Edits to a nanobody directed against a RelE family toxin

The target was a RelE family toxin from Bacteroidota. The site lay mainly on two helices and the loop between them, with one strand residue alongside. All structures and binding outcomes described here came from computation, and none was measured.

Target sequence: MAYSISIAEVAENDIREAFLWYEEQKTNLGSLFGQHVSKAVESIQGNPLKTQIRYGNTRIFLLEKFPYGIHFRVNETKKHVLIVAVFHTSKDAESWTLRG

Starting nanobody sequence: QVQLVESGGGLVQPGGSLRLSCAASGIDFSKSNVGWYRQAPGKQRELVARSILEILIIYADSVKGRFTISRDNDKSTVYLQMNSLKPEDTAVYYCNINYYPSGTSETADSWGQGTQVTVSS

Computed backbone of the complex, before any changes:
């Protein structure tokens, strides 16, 4: 049984900002970033508990070809995944908790 | 082979509406990210809208609130509903799709041939 998934508004903004930044560097590079995000989301959705908790109740799935991690939480009772942030891997860990 | 066919362009007055369609074949459309770009004469091709599966939609700031991207996975088709059109929306509109070619783990993309949209009084 697959988990349902949603993206918090602030995480949508993270993806949009990264997407548009890459698109400014090269036509369609943002779209490639988006494709890697969607592949990662499918992987999370397929087995969200395989990824260990890294802070609070938040887990991090790293993208393969881009230096970004998808931060997400799992509600096991409702079988639901909430994506809470999409951060560049250089972002320091103390700033992660500001997203609550 | 991946094929993309755009339709729905034309001449329209300012404030008018058009709906573009892009039918895709030769791919698993449901697992592909689809979008629209446009290119005005003398300018570089620019993003208009992108649908990342069914979970996230990204619009260029210049079209947000006026344009709506949607997809029909059963028909392997992506749409662009364009409302409140302005002369600066005049361009050739291209659909673009990201996909995984059969037997590979690397992503690829394909472009349609484009459809002309002209907004003129």

Residues were numbered sequentially along each chain, not by an antibody scheme. Every edit was made to the binder, beginning with the starting design as the running best.

(1) Ile58Leu/Thr107Ile altered a CDR2 residue resting on target Arg16, Phe19 and Leu20, and a CDR3 residue against target Leu32 and Gln35. This form was predicted to grip the target less tightly. Leu58 lost Leu20, while Ile107 added target His36. Poorer packing at 58 may have been responsible, but the edits were not separated.

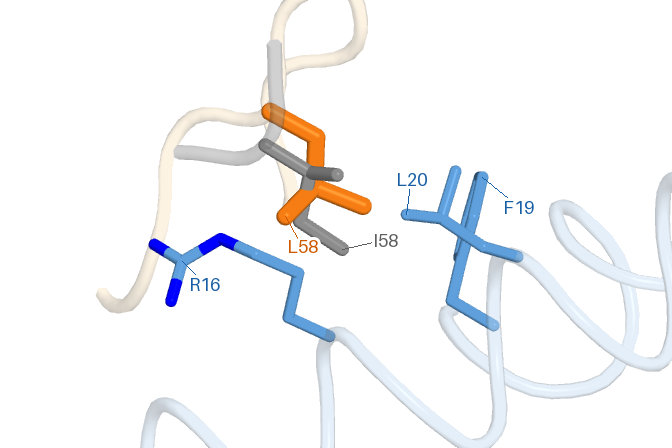
Ile58Leu beside target Arg16, Phe19 and Leu20, with the old side chain gray, the new one orange and target residues blue. Dashes in these pictures mark polar contacts in a single prediction; some don't hold up in repeat predictions, and the text doesn't count them.

(2) Asn96Tyr replaced a CDR3 residue that grazed target Asn28. The binder bearing it was predicted to stick about as well as the running best, and was not kept. Tyr96 hydrogen-bonded to target Glu9 in a different pose, so it revealed little about the original interface.

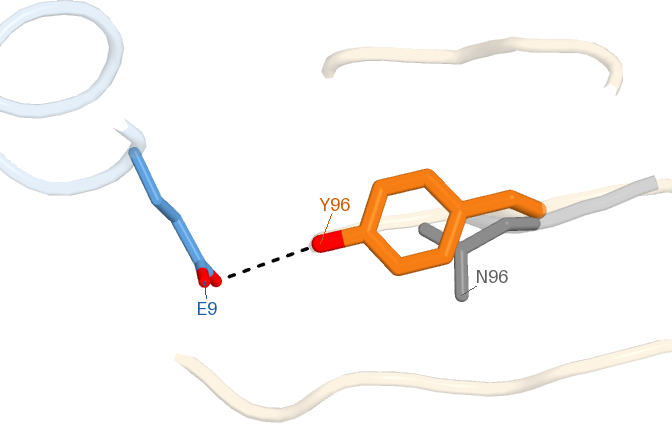
Asn96Tyr beside target Glu9, with the old binder laid onto the new pose.

(3) Ser105Asp changed a CDR3 residue in marginal contact with target Lys39. Benchmarked against the running best, the variant ranked about equally for predicted binding and was set aside. Asp105 also only brushed Lys39, suggesting that the opposite charges never paired closely.

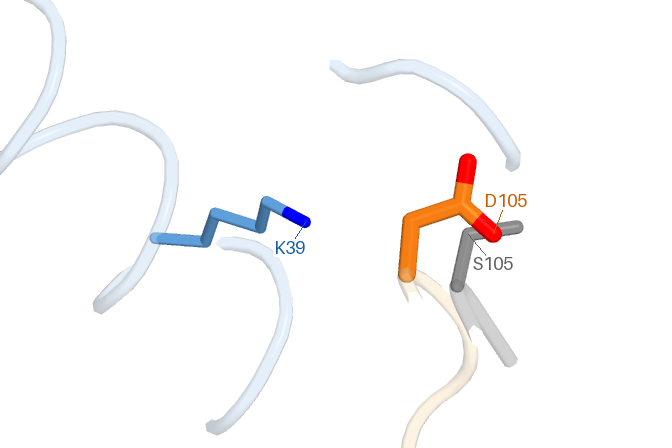
Ser105Asp beside target Lys39.

(4) Arg50Leu/Leu56Phe altered two CDR2 residues. Arg50 had lain against target Phe19 and hydrogen-bonded to Ser31; Leu56 had touched target Glu12 and Ile15. The edits rendered the binder far less potent in predicted binding. No reliable pose emerged, so lost arginine contacts and crowding by the new ring both remained conjectures.

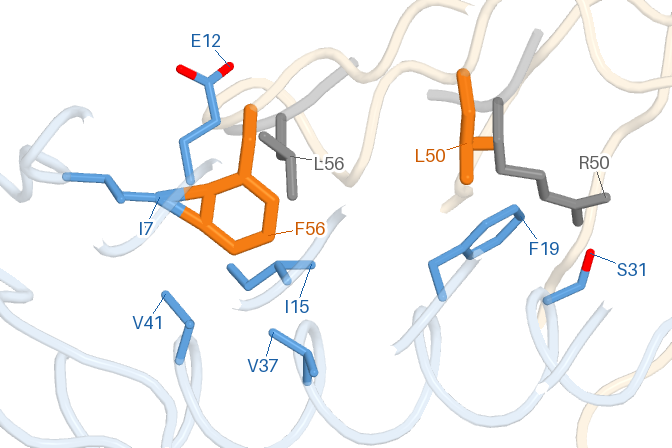
Arg50Leu/Leu56Phe among target residues including Glu12, Ile15, Phe19 and Ser31.

(5) Ile55Met/Leu56Met changed CDR2 neighbors, the first against target Ile7 and Val41, the second against Glu12 and Ile15. This form was predicted to grip more tightly and became the running best. Those contacts persisted, and Met56 also reached target Arg16. Flexible nonpolar chains may have settled well here, although neither edit could be credited alone.

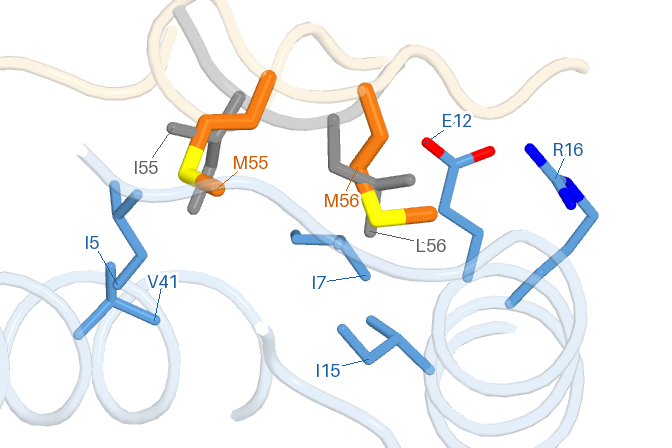
Ile55Met/Leu56Met among target residues including Ile7, Glu12, Ile15, Arg16 and Val41.

(6) Met56Tyr replaced the methionine lying against target Glu12, Ile15 and Arg16. The binder bearing it was expected to stick far worse than the running best. It could not be placed reliably; a rigid ring was probably too bulky against this helix, consistent with the earlier Phe56 variant.

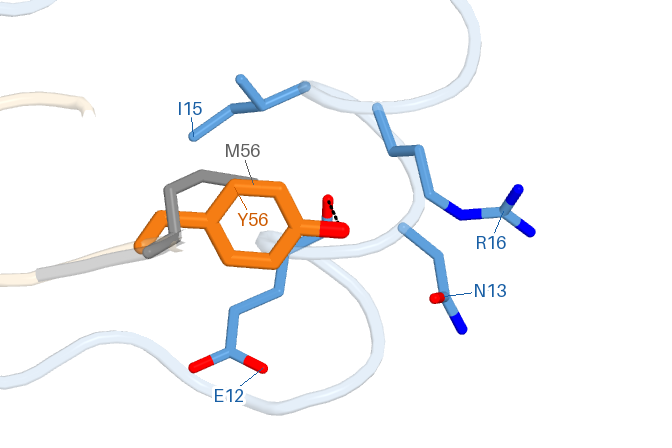
Met56Tyr beside target Glu12, Asn13, Ile15 and Arg16.

(7) Asn33Val/Ile58Val changed a CDR1 residue hydrogen-bonded to target Gln35, Ser38 and the Gly34 backbone, and the isoleucine on target Arg16, Phe19 and Leu20. Against the running best, the variant ranked lower for computed binding. The pose changed, putting Val33 on target Arg16 and Val58 on Ile7. Valine's side chain cannot hydrogen-bond, which may have released the original orientation.

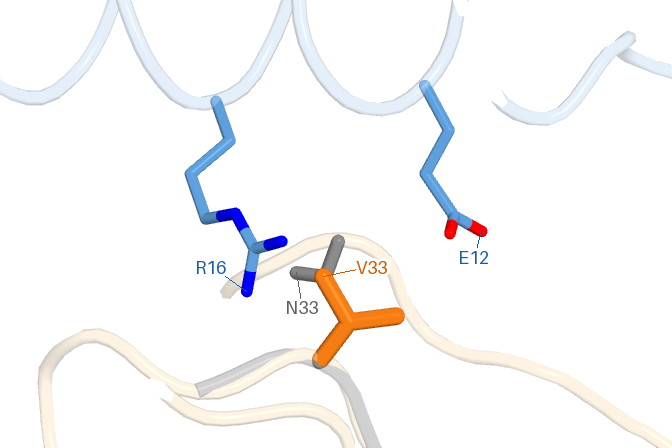
Asn33Val beside target Glu12 and Arg16, with the old binder laid onto the new pose.

(8) Ile58Val/Thr107Asp altered the same isoleucine and the threonine then touching target Gln35. The pair rendered the binder much less potent in modelled binding. Val58 kept all three partners, whereas Asp107 had no stable contact, making the new charge the likelier cause. Despite gains at binder Ile52 and Asn98, Asn33 and Tyr37 each lost a hydrogen bond, and Met55 left target Ile7.

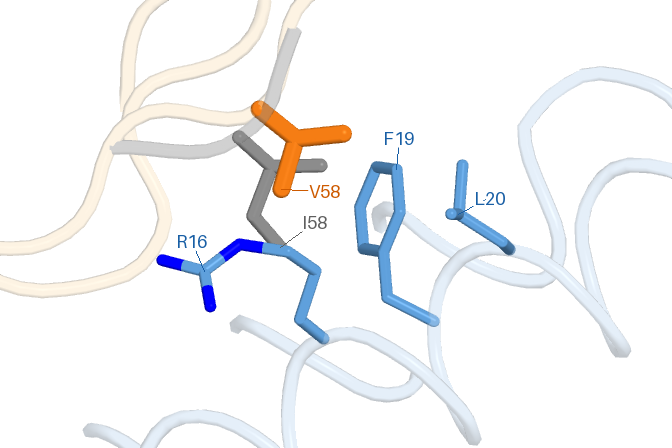
Ile58Val beside target Arg16, Phe19 and Leu20.

(9) Asn33Gln/Leu53Trp enlarged the asparagine bonded to target Gly34, Gln35 and Ser38, and a CDR2 leucine touching Ser38. This form was predicted to grip far less tightly. Gln33 kept only the backbone hydrogen bond. Trp53 added target Ile7 and Val37, but binder Met55 lost Val41 and binder Tyr100 lost Lys39. The extra bulk may have disturbed the surrounding fit.

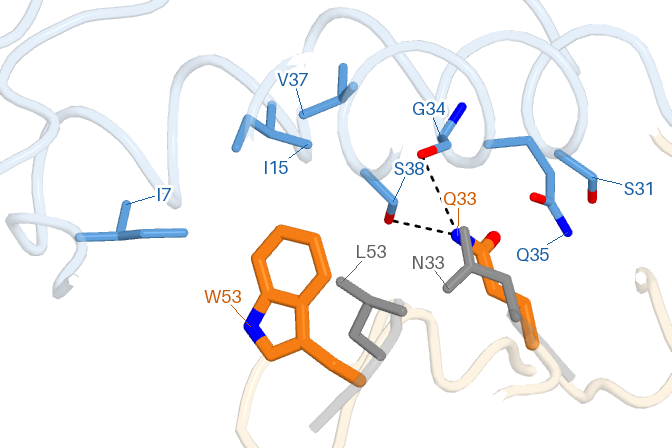
Asn33Gln/Leu53Trp among target residues including Ile7, Gly34, Gln35, Val37 and Ser38.

(10) Met55Asn/Ile57Leu changed the methionine on target Ile7 and Val41, and a CDR2 residue whose backbone hydrogen-bonded to target Arg16. The binder bearing both was predicted to stick better and became the running best. Asn55 made no lasting contact, and Leu57 kept the backbone bond. Binder Leu53 gained target Val41, while binder Ile52 loosened from Phe19. The loop may have resettled, but the contacts did not clearly explain the gain.

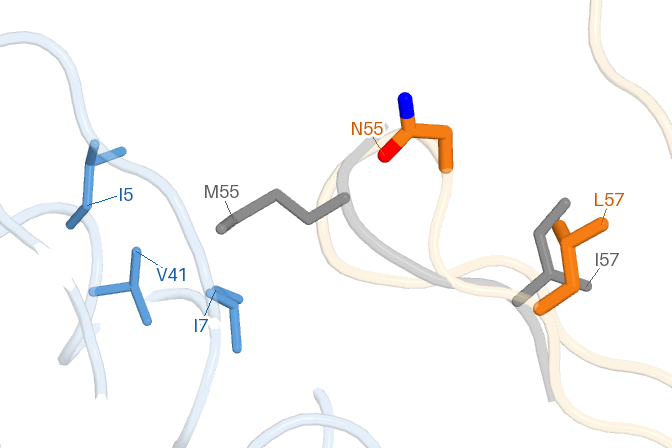
Met55Asn/Ile57Leu with target Ile5, Ile7 and Val41.

(11) Asn33Ile replaced the amide bonded to target Gly34, Gln35 and Ser38. Benchmarked against the running best, the variant ranked far lower for predicted binding. Ile33 touched Gly34 and Gln35 without hydrogen bonds, and binder Leu53 lost target Val41. This single edit suggested that nonpolar packing could not substitute for the polar network.

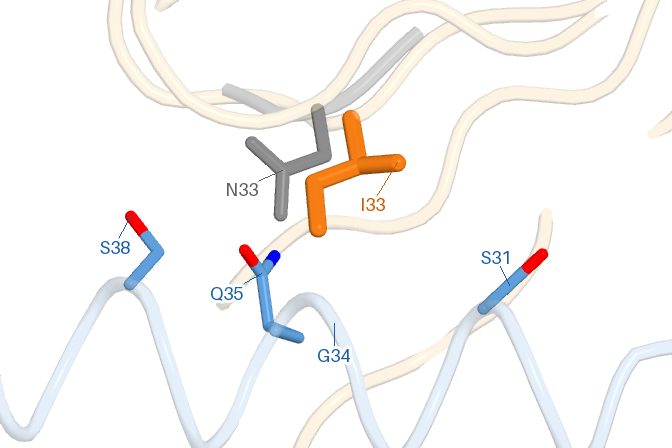
Asn33Ile beside target Ser31, Gly34, Gln35 and Ser38.

(12) Met56Glu/Tyr59Phe altered the methionine on target Glu12, Ile15 and Arg16, and a CDR2 tyrosine that grazed target Leu20. The edits rendered the binder far less potent in computed binding, with no dependable pose. A carboxylate near acidic Glu12 and nonpolar Ile15 was a plausible cause, though not an isolated one.

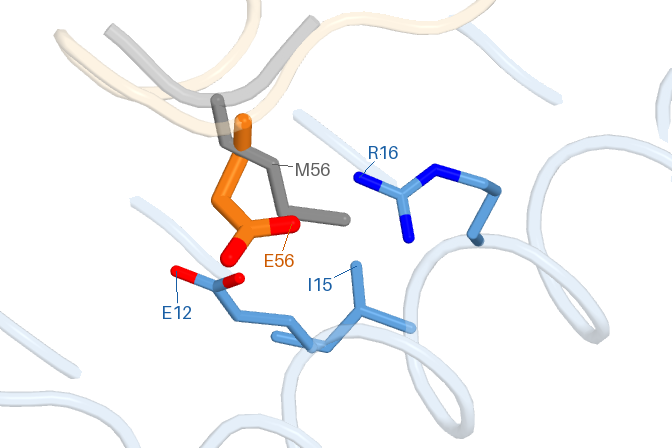
Met56Glu beside target Glu12, Ile15 and Arg16, with the variant laid onto the earlier design's pose.

(13) Ile52Val/Met56Tyr changed a CDR2 residue lightly touching target Ile15, Phe19 and Gly34, and the methionine on Glu12, Ile15 and Arg16. This form was expected to grip much less tightly. Its placement was uncertain, as with Tyr56 alone, so shortening residue 52 apparently did not make room for the ring.

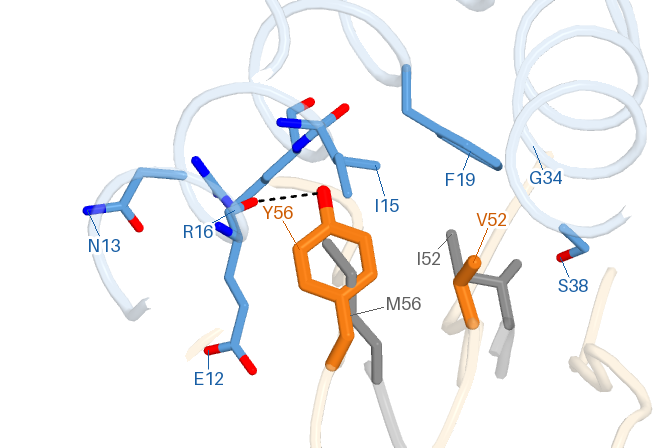
Ile52Val/Met56Tyr among target residues including Glu12, Ile15, Arg16, Phe19 and Gly34.

(14) Met56Leu restored the starting residue where methionine met target Glu12, Ile15 and Arg16. The binder bearing it was predicted to stick better and was carried forward. Leu56 held all three contacts, while binder Thr107 gained a hydrogen bond to target Gln35 and lost Leu32. Less flexible leucine may have filled the space at lower entropic cost, at least alongside Asn55 and Leu57.

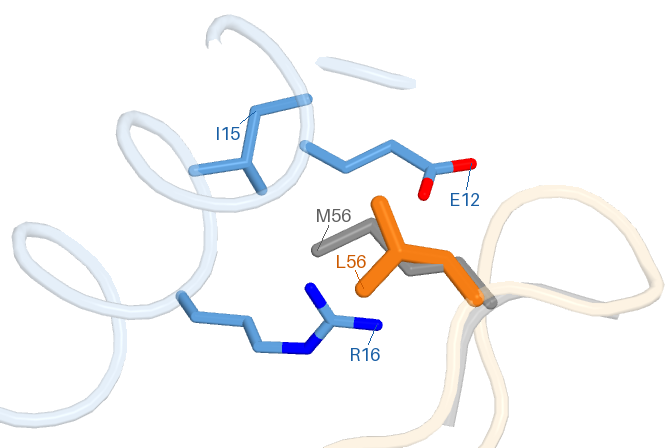
Met56Leu beside target Glu12, Ile15 and Arg16.

(15) Asn33Tyr/Ser105Thr altered the asparagine bonded to target Gly34, Gln35 and Ser38, and a serine whose backbone then bonded to target Lys39. Against the running best, the variant ranked far lower for modelled binding. Tyr33 merely rested on Ser38, and Thr105 only brushed Lys39. The lost hydrogen bonds probably outweighed renewed packing of binder Ile52 against target Phe19.

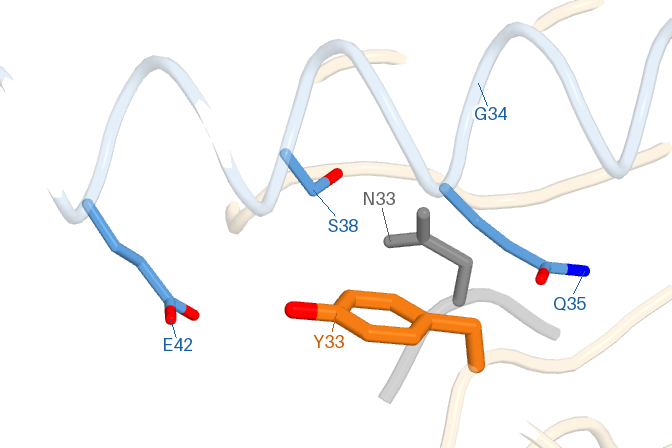
Asn33Tyr beside target Gly34, Gln35, Ser38 and Glu42.

(16) Leu53Gln/Tyr100Asp replaced the leucine on target Ser38 and Val41, and a CDR3 ring against target Gln35 and Lys39. The edits rendered the binder far less potent in predicted binding. Asp100 formed a salt bridge with Lys39, but Gln53 scarcely reached its partners, and binder Asn33 traded its usual hydrogen bonds for one to the target Ser31 backbone. The charge pair apparently could not repay these losses.

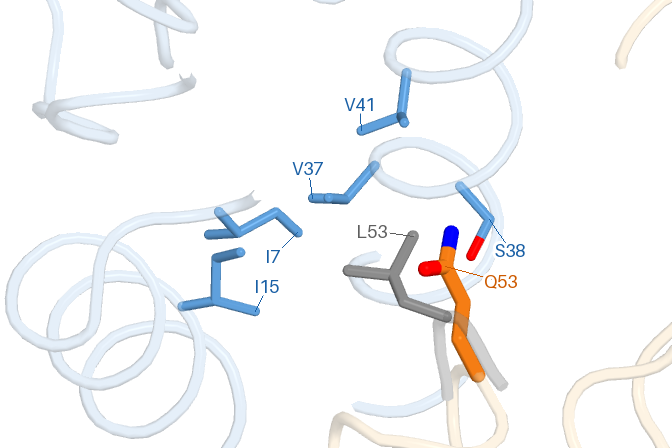
Leu53Gln among target residues including Val37, Ser38 and Val41.

(17) Leu53Lys/Asn98Arg changed the same leucine on target Ser38 and Val41, and a CDR3 residue touching target Gln35. This form was predicted to grip far less tightly. Arg98 added target Leu32 and a hydrogen bond to Ser31, but Lys53 made only glancing contact. Binder Asn33 again turned to the Ser31 backbone, losing its Gly34 and Ser38 bonds. The recurrence suggested that Leu53 helped position Asn33, although residue 53 was never edited alone.

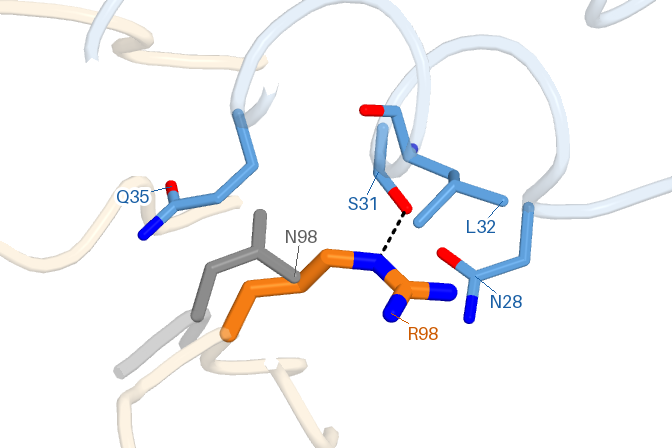
Asn98Arg beside target Asn28, Ser31, Leu32 and Gln35.

The best design overall was variant 14, which differed from the start by Ile55Asn/Ile57Leu. Its predicted binding was far better than that of the start, and its interface was modelled with confidence.

Final nanobody sequence: QVQLVESGGGLVQPGGSLRLSCAASGIDFSKSNVGWYRQAPGKQRELVARSILENLLIYADSVKGRFTISRDNDKSTVYLQMNSLKPEDTAVYYCNINYYPSGTSETADSWGQGTQVTVSS

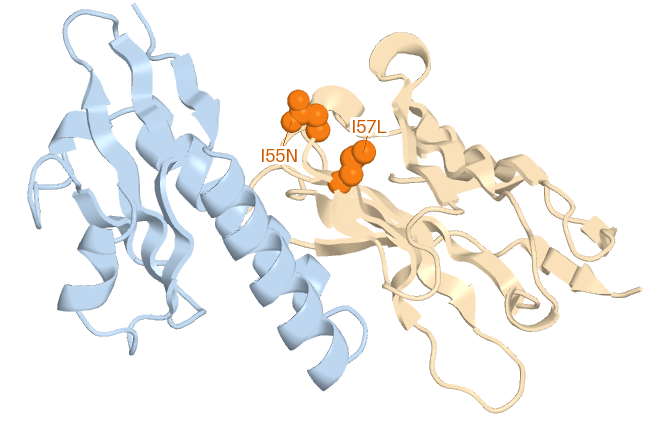
The final complex, with the target pale blue, the binder pale orange and side chains differing from the start as orange spheres.

For this target, the predictions favored a compact polar anchor beside medium-sized aliphatic side chains. Binder Asn33 supplied hydrogen bonds to target Gly34, Gln35 and Ser38, a set that no tested replacement preserved. In CDR2, the preferred residues were Leu53 against target Ser38 and Val41, Leu56 against Glu12, Ile15 and Arg16, and Ile58 against Arg16, Phe19 and Leu20. Position 55 needed no nonpolar contact when paired with Leu57. Binder Arg50, aromatic Tyr100 and small polar Thr107 also carried the interface, though they were edited only in pairs. Untested binder Tyr37, Leu47, Asp109 and Trp111 contacted the stretch from target Phe19 to Ser31.

The predictions disfavored replacing Asn33 or putting a ring at 56 and, on evidence from paired edits, an acid at 56, 100 or 107 or a polar or bulky residue at 53. New contacts, even a salt bridge, brought no predicted benefit when the Asn33 network was disrupted.